The target is the bacterial UPF0102 protein A2166_04440.

Target sequence: MFKKHLESGKSGEELAAVLLRENGYKIIARNYKTKLGEIDIIAKDKDTLCFVEVKLRNSDKFGLPQEAVLKSKQLHIAKTALSYLKENNLLDAKARFDVVAINYSEKDKPCLDLIKDAFELDERYVI

Starting antibody Fv, numbered sequentially along each chain: VH: QITLKESGPTLVKPTQTLTLTCTFSGFSENIDGVEFSWIRQPPGKALEWLASIFGQSQNGYNPSLKSRLTVTKDTSKNQVVLTMTNMDPVDTATYYCARTDGNYLAYWGQGTLVTVSS VL: DIQMTQSPSSLSTSVGDRVTITCRASQDISNWLAWYQQKPGKAPKLLIYDATSLYSGVASRFSGSGSGTDFTFTISSLQPEDVATYFCQQYYTDPLTFGQGTKLEIK

This is the structural model for those sequences.
Amino acid sequence: MFKKHLESGKSGEELAAVLLRENGYKIIARNYKTKLGEIDIIAKDKDTLCFVEVKLRNSDKFGLPQEAVLKSKQLHIAKTALSYLKENNLLDAKARFDVVAINYSEKDKPCLDLIKDAFELDERYVI
Amino acid sequence: QITLKESGPTLVKPTQTLTLTCTFSGFSENIDGVEFSWIRQPPGKALEWLASIFGQSQNGYNPSLKSRLTVTKDTSKNQVVLTMTNMDPVDTATYYCARTDGNYLAYWGQGTLVTVSS
Amino acid sequence: DIQMTQSPSSLSTSVGDRVTITCRASQDISNWLAWYQQKPGKAPKLLIYDATSLYSGVASRFSGSGSGTDFTFTISSLQPEDVATYFCQQYYTDPLTFGQGTKLEIK
């Protein structure tokens, strides 16, 4: 898990993209949508295709698992990711689900956490 | 071993649509996991990126030309195809097909000169 | 869009000389920069990627340095076969953009 403070003034998605590029990710797509759901950022980390969820938090969310993605949302992300893989003939690619959590509780300097492999694709949806 | 070759007309008239085909070979891996790009170079001028394709349908286009460009890939024919509408003499350039190794363009075709004139 | 500005636009020097070419990006691009060599009538040839890494099969007299906005390309000892145009390219974000090039000649 990487933690980094970035200068404010950019959207949460833009801050996440900057963090991802600094960690060697190549951004492939943003805001990929289907009827099943959406993926905030699709990127490559070396040979691995990453489906990245950007989570925005505020200072009022103490005690919650801030990096966690609800299981119902994980299902929608996984189905949307599978649709992307099928559409692009990438079902045999290495794939991973990552999270960028953004905490705005610090004044003027939001804190970003990159969580690689934040949840696994359910095997029922790999096909 | 990896090769890319551009083909298509070398002379087009203003307002016509240009279609260029990049044929690639020497791949043993999944070609949808790499990015192919079209880049042009007017005589004596800088290179200009036109379009890219990743996978089957993940396309990127130069915003200044986006309304005129379409890139597609036909994996069964080992081809990436660029279509550019409403050609003008200022579009006279050498057109290159290129492909990434990792995140950077490592493999380039020889290029094809397209002249746009009456 | 990220503008790439090279200096100088042309350079004439002697065999054996050290050659230095600079490239400035209009915004921070980390190390997402490549250097290419292009000979007349030929496609570009990749020399340096990720600002400093020598591409496979490229002679060791070529090198790159820098990060962020300021980048330098160096030929430690110019050879006759190095006569070409050299240019940088950023791949930090779309649209991909190229420097205008530096024409290198031997006097």

Every structure and binding effect described here is a computed prediction, not a measurement.

The first mutant changes heavy-chain glutamine 56 to leucine and serine 57 to threonine. Both original residues hydrogen-bond through their backbones to target Asn88, and Gln56 also rests against it. It would seem that the pair leaves predicted affinity far lower, so the starting design remains the parent, the best design so far. The mutant cannot be placed reliably on the target, which leaves no contacts to explain the loss.

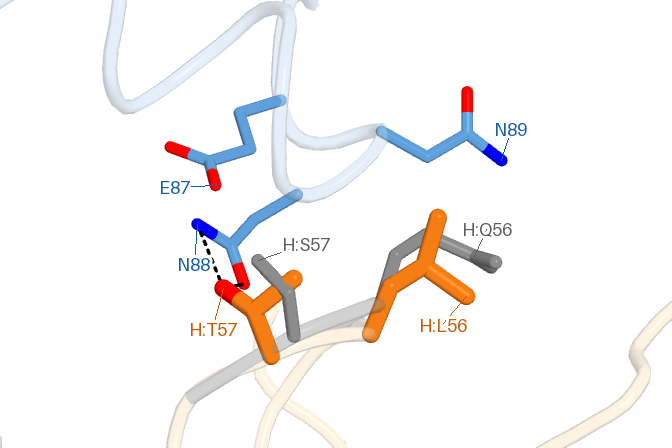
Heavy-chain glutamine 56 to leucine and serine 57 to threonine, with old side chains gray, new ones orange, and target Glu87, Asn88 and Asn89 blue. Dashes in these pictures mark polar contacts in a single prediction; the text follows the consensus of the predictions, so the two can differ.

Heavy-chain aspartate 32 to asparagine comes next, with light-chain tyrosine 55 to glutamine and threonine 93 to aspartate. Asp32 hydrogen-bonds to target Asn89 and lies against it and Leu90, Thr93 hydrogen-bonds to target Arg21, and Tyr55 makes no lasting contact. With these mutations, predicted binding is sharply down against the parent. No dependable binding geometry emerges, and this mutant alone cannot tell us which change is responsible.

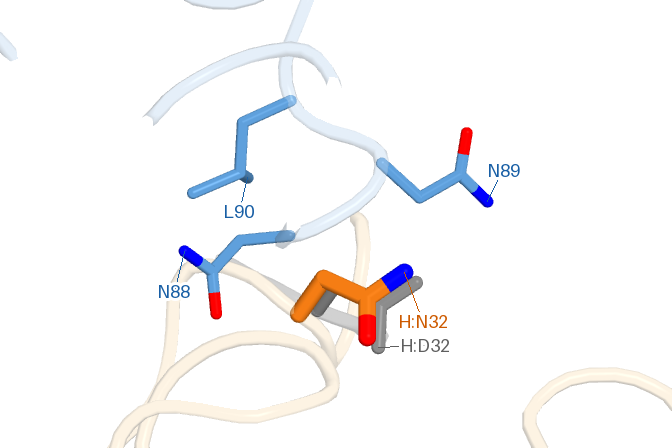
Heavy-chain aspartate 32 to asparagine, beside target Asn88, Asn89 and Leu90.

Now take heavy-chain glycine 33 to aspartate and glutamine 56 to leucine. The parent's backbone at these positions hydrogen-bonds to target Lys44 and Asn88, respectively. As far as predicted binding goes, the combination is strongly detrimental. The modelled complex is too uncertain to show what either new side chain does.

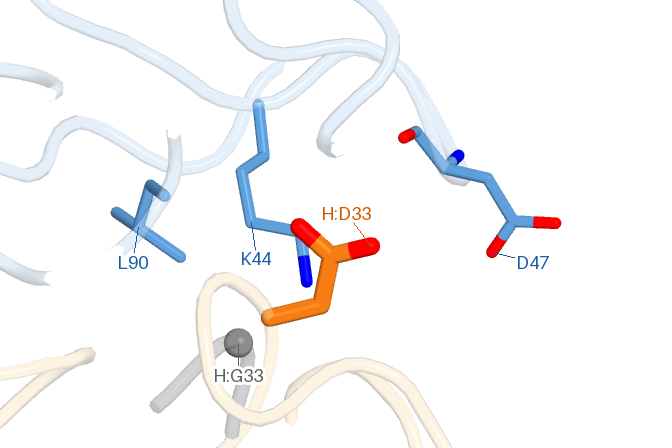
Heavy-chain glycine 33 to aspartate, overlaid on the parent's pose near target Lys44, Asp47 and Leu90.

Another mutant combines heavy-chain glutamine 56 to histidine, glutamine 58 to methionine and asparagine 103 to glutamine. Gln56 contacts target Asn88, Asn103 leans on target Lys26, and Gln58 has no consistent partner in this parent. These changes appear to leave computed affinity much lower. With no trustworthy pose, the cause stays open.

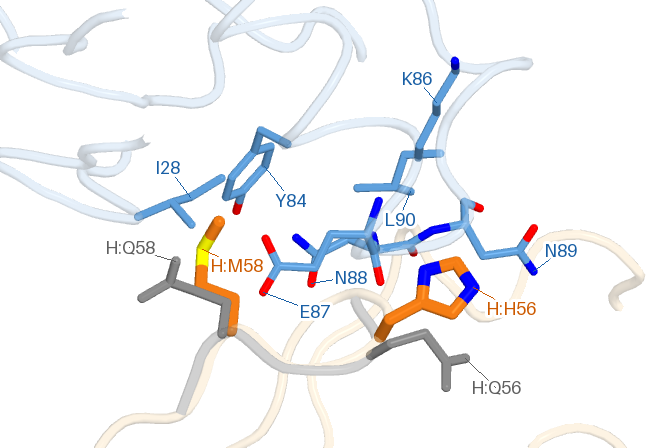
Heavy-chain glutamine 58 to methionine and glutamine 56 to histidine, overlaid on the parent's pose near target Ile28, Tyr84 and Asn88.

Heavy-chain glycine 55 to threonine is paired with light-chain threonine 93 to tyrosine. Gly55 only grazes target Asn88, while Thr93 hydrogen-bonds to target Arg21. The prediction for this pair: binding far down from the parent. The new contacts are unresolved. Glycine permits backbone turns that threonine resists, so loop strain is one possibility, and the bulk of tyrosine is another.

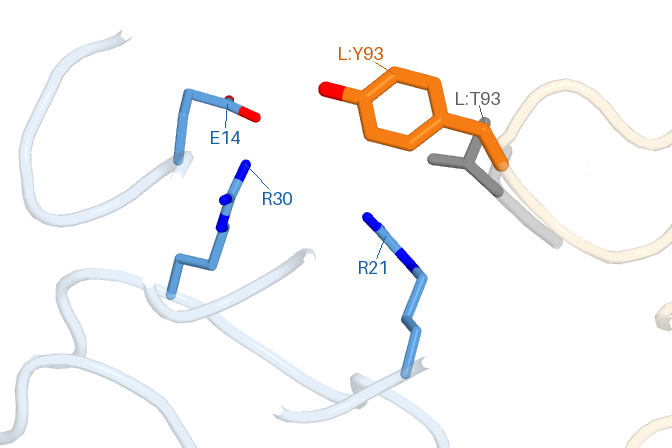
Light-chain threonine 93 to tyrosine, overlaid on the parent's pose near target Glu14, Arg21 and Arg30.

The next mutant carries heavy-chain aspartate 32 to asparagine and light-chain threonine 93 to aspartate. As before, Asp32 contacts target Asn89 and Leu90, and Thr93 bonds to target Arg21. For predicted binding, the pair is beneficial, and this mutant becomes the parent.

Light-chain Asp93 forms a salt bridge with target Arg21, and light-chain Trp32 gains a hydrogen bond to that arginine's backbone. Heavy-chain Asn32 keeps only target Leu90, and heavy-chain Phe54 loses touch with target Lys44. The charge pairing plausibly outweighs these losses, though neither mutation is tested alone. Notice that the second mutant differs only by light-chain tyrosine 55 to glutamine, which implicates that change in its poor showing despite the tyrosine's lack of steady contact.

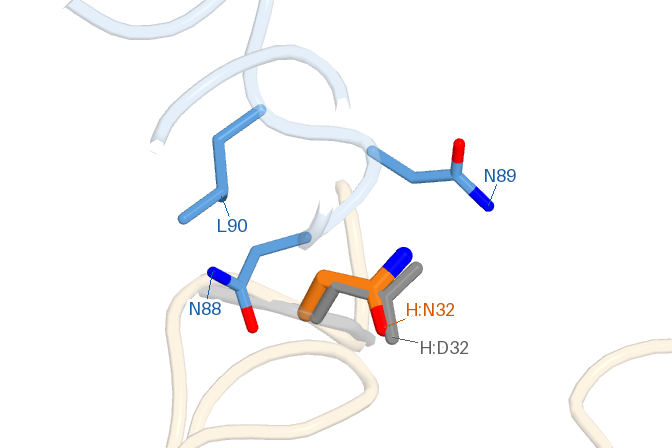
Heavy-chain aspartate 32 to asparagine, with target Asn88, Asn89 and Leu90.

Heavy-chain phenylalanine 54 to tryptophan and glutamine 58 to tryptophan follow. In the new parent, Phe54 nestles against target Ile28, Leu49 and Leu90, while Gln58 touches target Ile28 and hydrogen-bonds to Tyr84. It would seem that the two tryptophans leave predicted affinity far lower. No reliable pose is found, but two large rings may be too much for positions that both adjoin target Ile28.

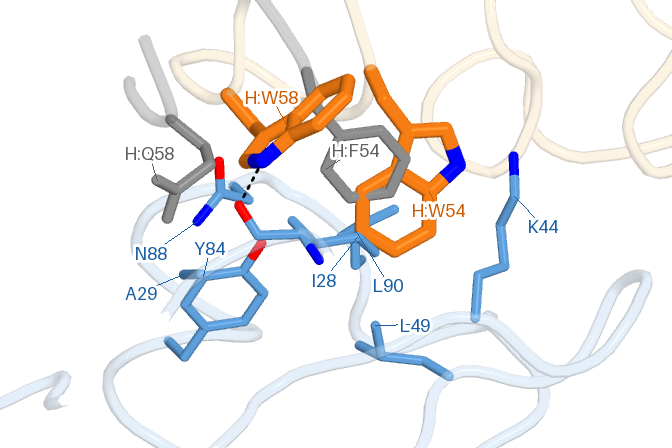
Heavy-chain phenylalanine 54 to tryptophan and glutamine 58 to tryptophan, among target Ile28, Leu49, Tyr84 and Leu90.

Consider heavy-chain asparagine 32 to tryptophan, glutamine 56 to asparagine and serine 57 to arginine. Asn32 touches target Leu90, Gln56 contacts target Asn88, and Ser57 now hydrogen-bonds to both Glu87 and Asn88 of the target. With this trio, modelled binding falls steeply against the parent. The geometry is uncertain, so crowding by tryptophan or arginine is only a guess.

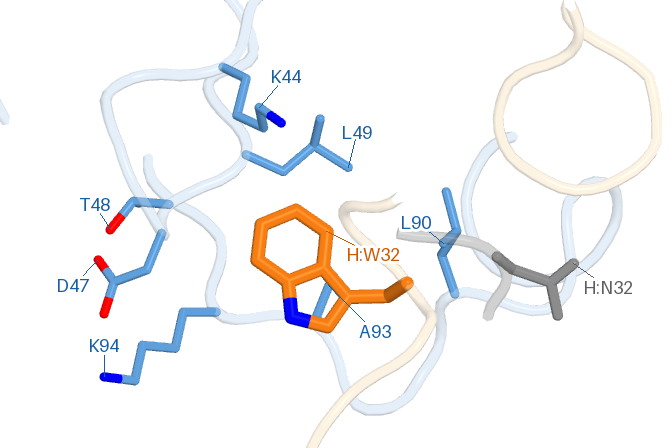
Heavy-chain asparagine 32 to tryptophan, near target Lys44, Asp47, Leu49 and Leu90.

Heavy-chain asparagine 30 to glycine and glycine 33 to leucine come with light-chain tryptophan 32 to arginine. Asn30 bonds to the backbone of target Asn89, Gly33 bonds to target Lys44, and Trp32 spreads across target Arg21, Gly24, Tyr25 and Lys26. As far as predicted binding goes, the set is severely detrimental. There is no settled pose to inspect, although replacing a broad ring with a positive charge beside two basic target residues is a reasonable suspect.

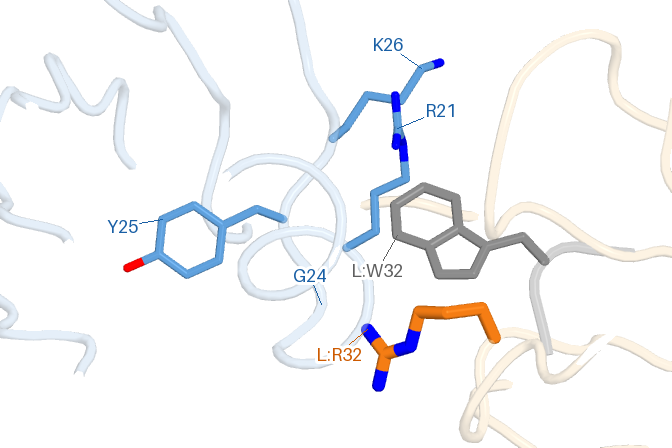
Light-chain tryptophan 32 to arginine, facing target Arg21, Gly24, Tyr25 and Lys26.

Heavy-chain serine 57 to threonine is now tried with light-chain leucine 96 to aspartate. Ser57 bonds to target Glu87 and Asn88, while Leu96 just brushes target Lys26. The pair appears to leave computed affinity much lower.

Heavy-chain Thr57 keeps the bonds to target Asn88 but merely rests against Glu87, and heavy-chain Gln58 gains packing with target Tyr84. In the light chain, Asp96 finds no steady partner and Asp93 loses its packing against target Arg21. An unpaired charge in place of leucine may be costly, though the two mutations are not separated.

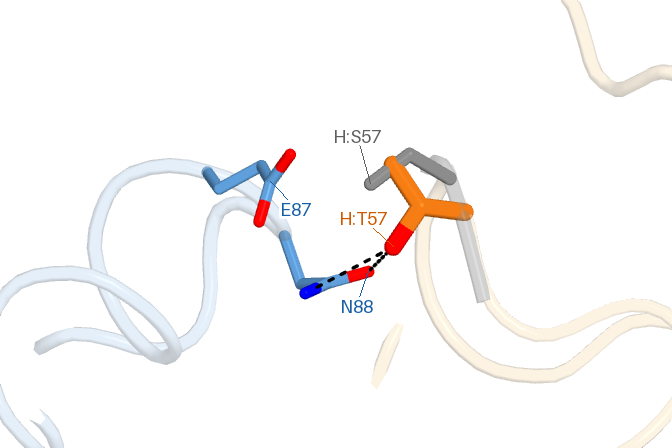
Heavy-chain serine 57 to threonine, beside target Glu87 and Asn88.

Next come heavy-chain serine 57 to valine and glutamine 58 to valine, plus light-chain aspartate 93 to valine. Ser57 hydrogen-bonds to target Glu87 and Asn88, Gln58 to target Tyr84, and Asp93 pairs with target Arg21. Three valines on the binder: predicted binding far down from the parent. The pose is unresolved, but a valine side chain can form neither hydrogen bonds nor a salt bridge, which probably contributes.

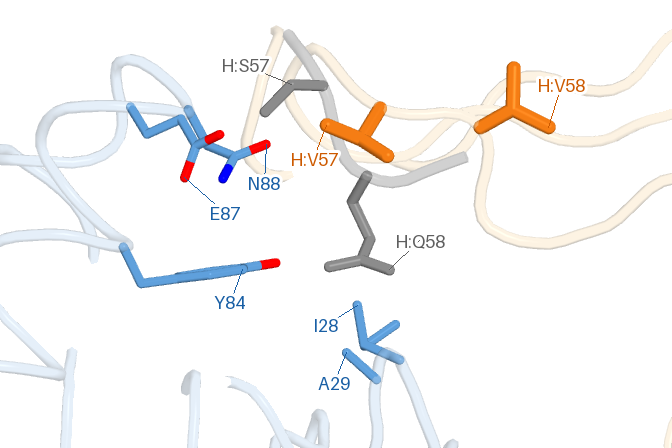
Heavy-chain serine 57 to valine and glutamine 58 to valine, near target Ile28, Tyr84, Glu87 and Asn88.

Another mutant changes heavy-chain asparagine 30 to leucine, glycine 33 to aspartate and serine 57 to threonine. On the target, Asn30 bonds to the Asn89 backbone, Gly33 to Lys44, and Ser57 to Glu87 and Asn88. For modelled binding, the combination is highly detrimental.

The new heavy-chain contacts look reasonable: Asp33 makes a salt bridge with target Lys44, Thr57 holds target Asn88, and Leu30 touches target Asp92. However, position 30 loses its hydrogen bond, and heavy-chain Asn103 leaves target Lys26. These losses may matter, but the contacts do not clearly explain so large a drop.

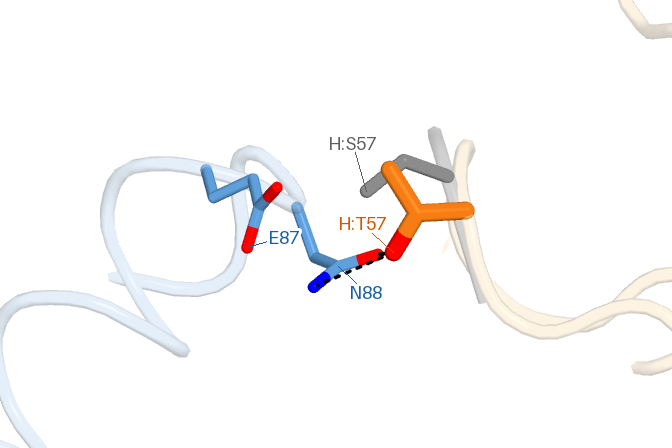
Heavy-chain serine 57 to threonine, with target Glu87 and Asn88.

Heavy-chain asparagine 30 to glutamine, asparagine 32 to leucine and glutamine 58 to tyrosine are tested together. On the target, Asn30 contacts the Asn89 backbone, Asn32 meets Leu90, and Gln58 reaches Ile28 and Tyr84. It would seem that these mutations leave predicted affinity far lower. Without a credible pose, the loss cannot be traced to any one of them.

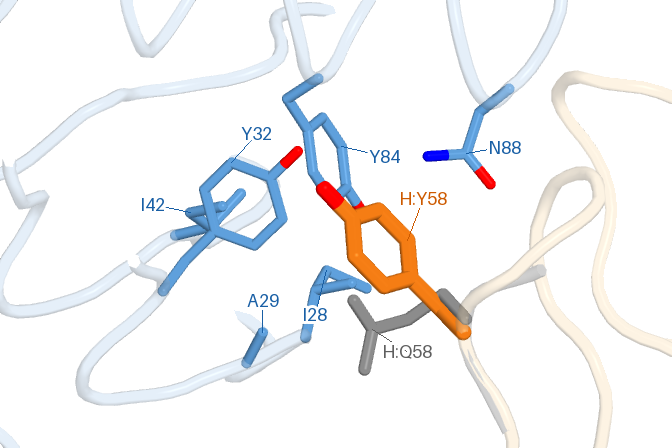
Heavy-chain glutamine 58 to tyrosine, overlaid on the parent's pose near target Ile28, Ala29 and Tyr84.

Now take heavy-chain phenylalanine 54 to tyrosine and serine 57 to asparagine, with light-chain aspartate 93 to isoleucine. Phe54 covers target Ile28, Leu49 and Leu90, Ser57 bonds to target Glu87 and Asn88, and Asp93 pairs with target Arg21. With these changes, predicted binding is down against the parent.

Heavy-chain Tyr54 keeps the hydrophobic contacts and adds target Lys44, while heavy-chain Asn57 bonds to the backbone of target Glu87. Light-chain Ile93 still touches target Arg21, but the salt bridge is gone, as is the hydrogen bond from light-chain Trp32. Heavy-chain Asn103 also loses target Lys26. A looser hold around the arginine is a plausible cause.

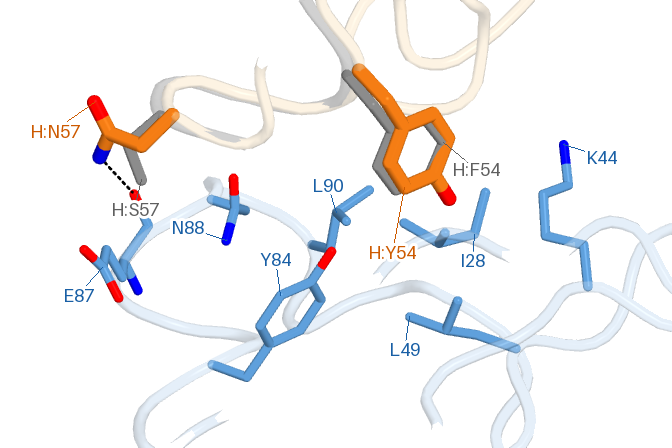
Heavy-chain phenylalanine 54 to tyrosine and serine 57 to asparagine, among target Ile28, Lys44, Leu49, Glu87, Asn88 and Leu90.

The next mutant combines heavy-chain glutamine 56 to leucine, serine 57 to threonine and glycine 60 to serine. Gln56 contacts target Asn88, Ser57 bonds to target Glu87 and Asn88, and Gly60 has no lasting contact. As far as predicted binding goes, the trio is beneficial, and all three mutations pass into the new parent.

Leu56 and Thr57 retain the backbone bonds to target Asn88. Leu56 extends its packing to target Asn89, Thr57 lies against target Glu87 and Asn88, and heavy-chain Gln58 packs against target Tyr84, suggesting a snugger loop. Yet the same leucine and threonine fare badly in the first mutant. The difference presumably lies in Ser60, which makes no steady contact but could shape the loop, or in the two mutations inherited since.

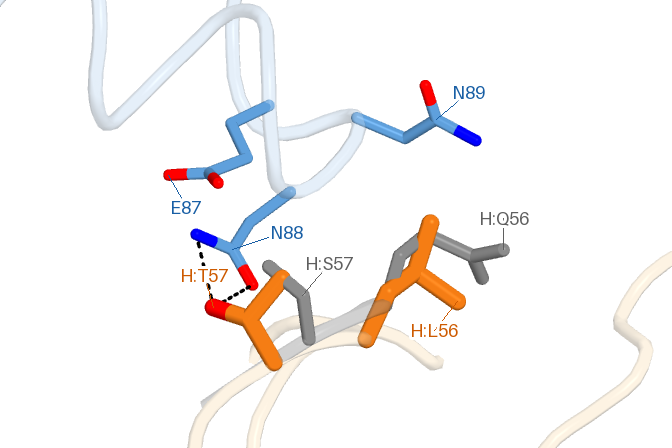
Heavy-chain glutamine 56 to leucine and serine 57 to threonine, beside target Glu87, Asn88 and Asn89.

Heavy-chain glutamate 29 to leucine and glycine 33 to aspartate come with light-chain tyrosine 91 to alanine. Glu29 has no consistent partner, the Gly33 backbone bonds to target Lys44, and Tyr91 skims target Lys26. These mutations appear to leave computed affinity higher, and the mutant becomes the parent.

Asp33 keeps the backbone bond, adds a salt bridge to target Lys44 and touches target Leu90, while Leu29 and Ala91 gain no contacts. The salt bridge is a tempting explanation, but Asp33 also occurs in two much poorer mutants, so any benefit seems to depend on the accompanying residues.

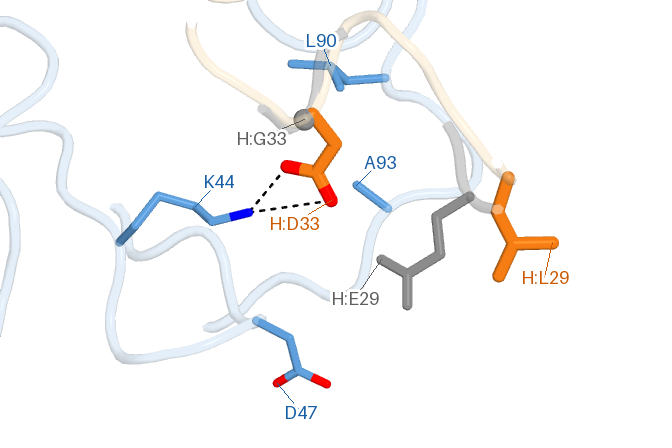
Heavy-chain glycine 33 to aspartate and glutamate 29 to leucine, with target Lys44, Asp47, Leu90 and Ala93.

Heavy-chain threonine 57 to valine and glutamine 58 to valine are joined by light-chain aspartate 93 to valine. Thr57 bonds to target Asn88, Gln58 lies against target Ile28, Ala29 and Tyr84, and Asp93 pairs with target Arg21. The prediction for this set: binding far down from the parent. No reliable pose emerges. As with the earlier valines, removing a hydroxyl and a charge that both engage the target is a likely contributor.

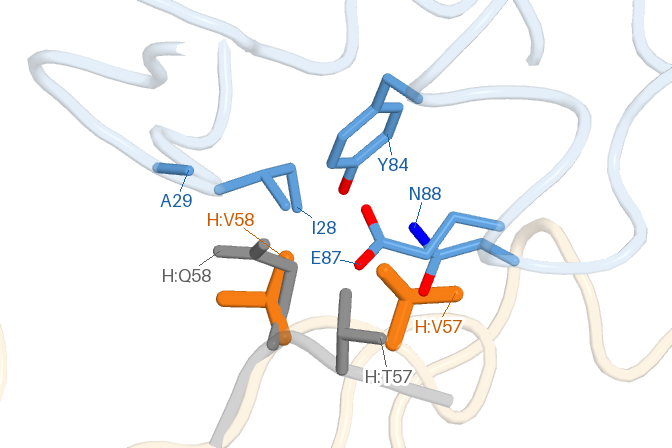
Heavy-chain glutamine 58 to valine and threonine 57 to valine, overlaid on the parent's pose near target Ile28, Tyr84, Glu87 and Asn88.

The best design is therefore the standing parent, which carries heavy-chain Leu29, Asn32, Asp33, Leu56, Thr57 and Ser60, with light-chain Ala91 and Asp93. It is predicted to bind far better than the starting design, and its interface is modelled with confidence.

Its sequence: VH: QITLKESGPTLVKPTQTLTLTCTFSGFSLNINDVEFSWIRQPPGKALEWLASIFGLTQNSYNPSLKSRLTVTKDTSKNQVVLTMTNMDPVDTATYYCARTDGNYLAYWGQGTLVTVSS VL: DIQMTQSPSSLSTSVGDRVTITCRASQDISNWLAWYQQKPGKAPKLLIYDATSLYSGVASRFSGSGSGTDFTFTISSLQPEDVATYFCQQAYDDPLTFGQGTKLEIK

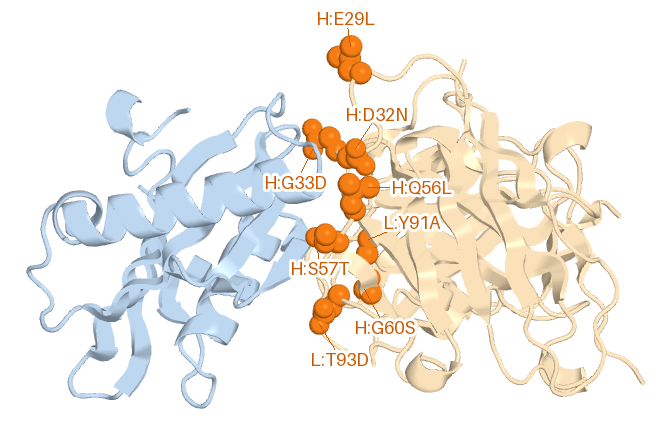
The whole final complex, with the target pale blue, the binder pale orange and side chains that differ from the start as orange spheres.

The predictions favor acidic side chains opposite two of the target's positive charges: light-chain Asp93 for Arg21 and heavy-chain Asp33 for Lys44. They also favor keeping two aromatic anchors, with light-chain Trp32 across target Arg21 and Gly24 to Lys26, and heavy-chain Phe54 on the hydrophobic patch of target Ile28, Leu49 and Leu90.

Around target Glu87 to Leu90, the preferred heavy chain mixes hydrogen bonding with close packing. Asn30 supplies a bonding amide, Asn32 rests on target Leu90, and Leu56 and Thr57 hold target Asn88 through their backbones and the threonine hydroxyl. Nearby, heavy-chain Gln58 covers target Ile28, Ala29 and Tyr84.

The predictions disfavor combinations that put hydrophobic residues at light-chain 93 or heavy-chain 58, enlarge heavy-chain 32 or 54, or replace heavy-chain Asn30 or light-chain Trp32. Residues with little direct contact, such as light-chain Tyr55 and Leu96, also deserve caution. Because every mutant carries several changes, these preferences apply to combinations, and the same mutation can accompany a predicted loss in one setting and a gain in another.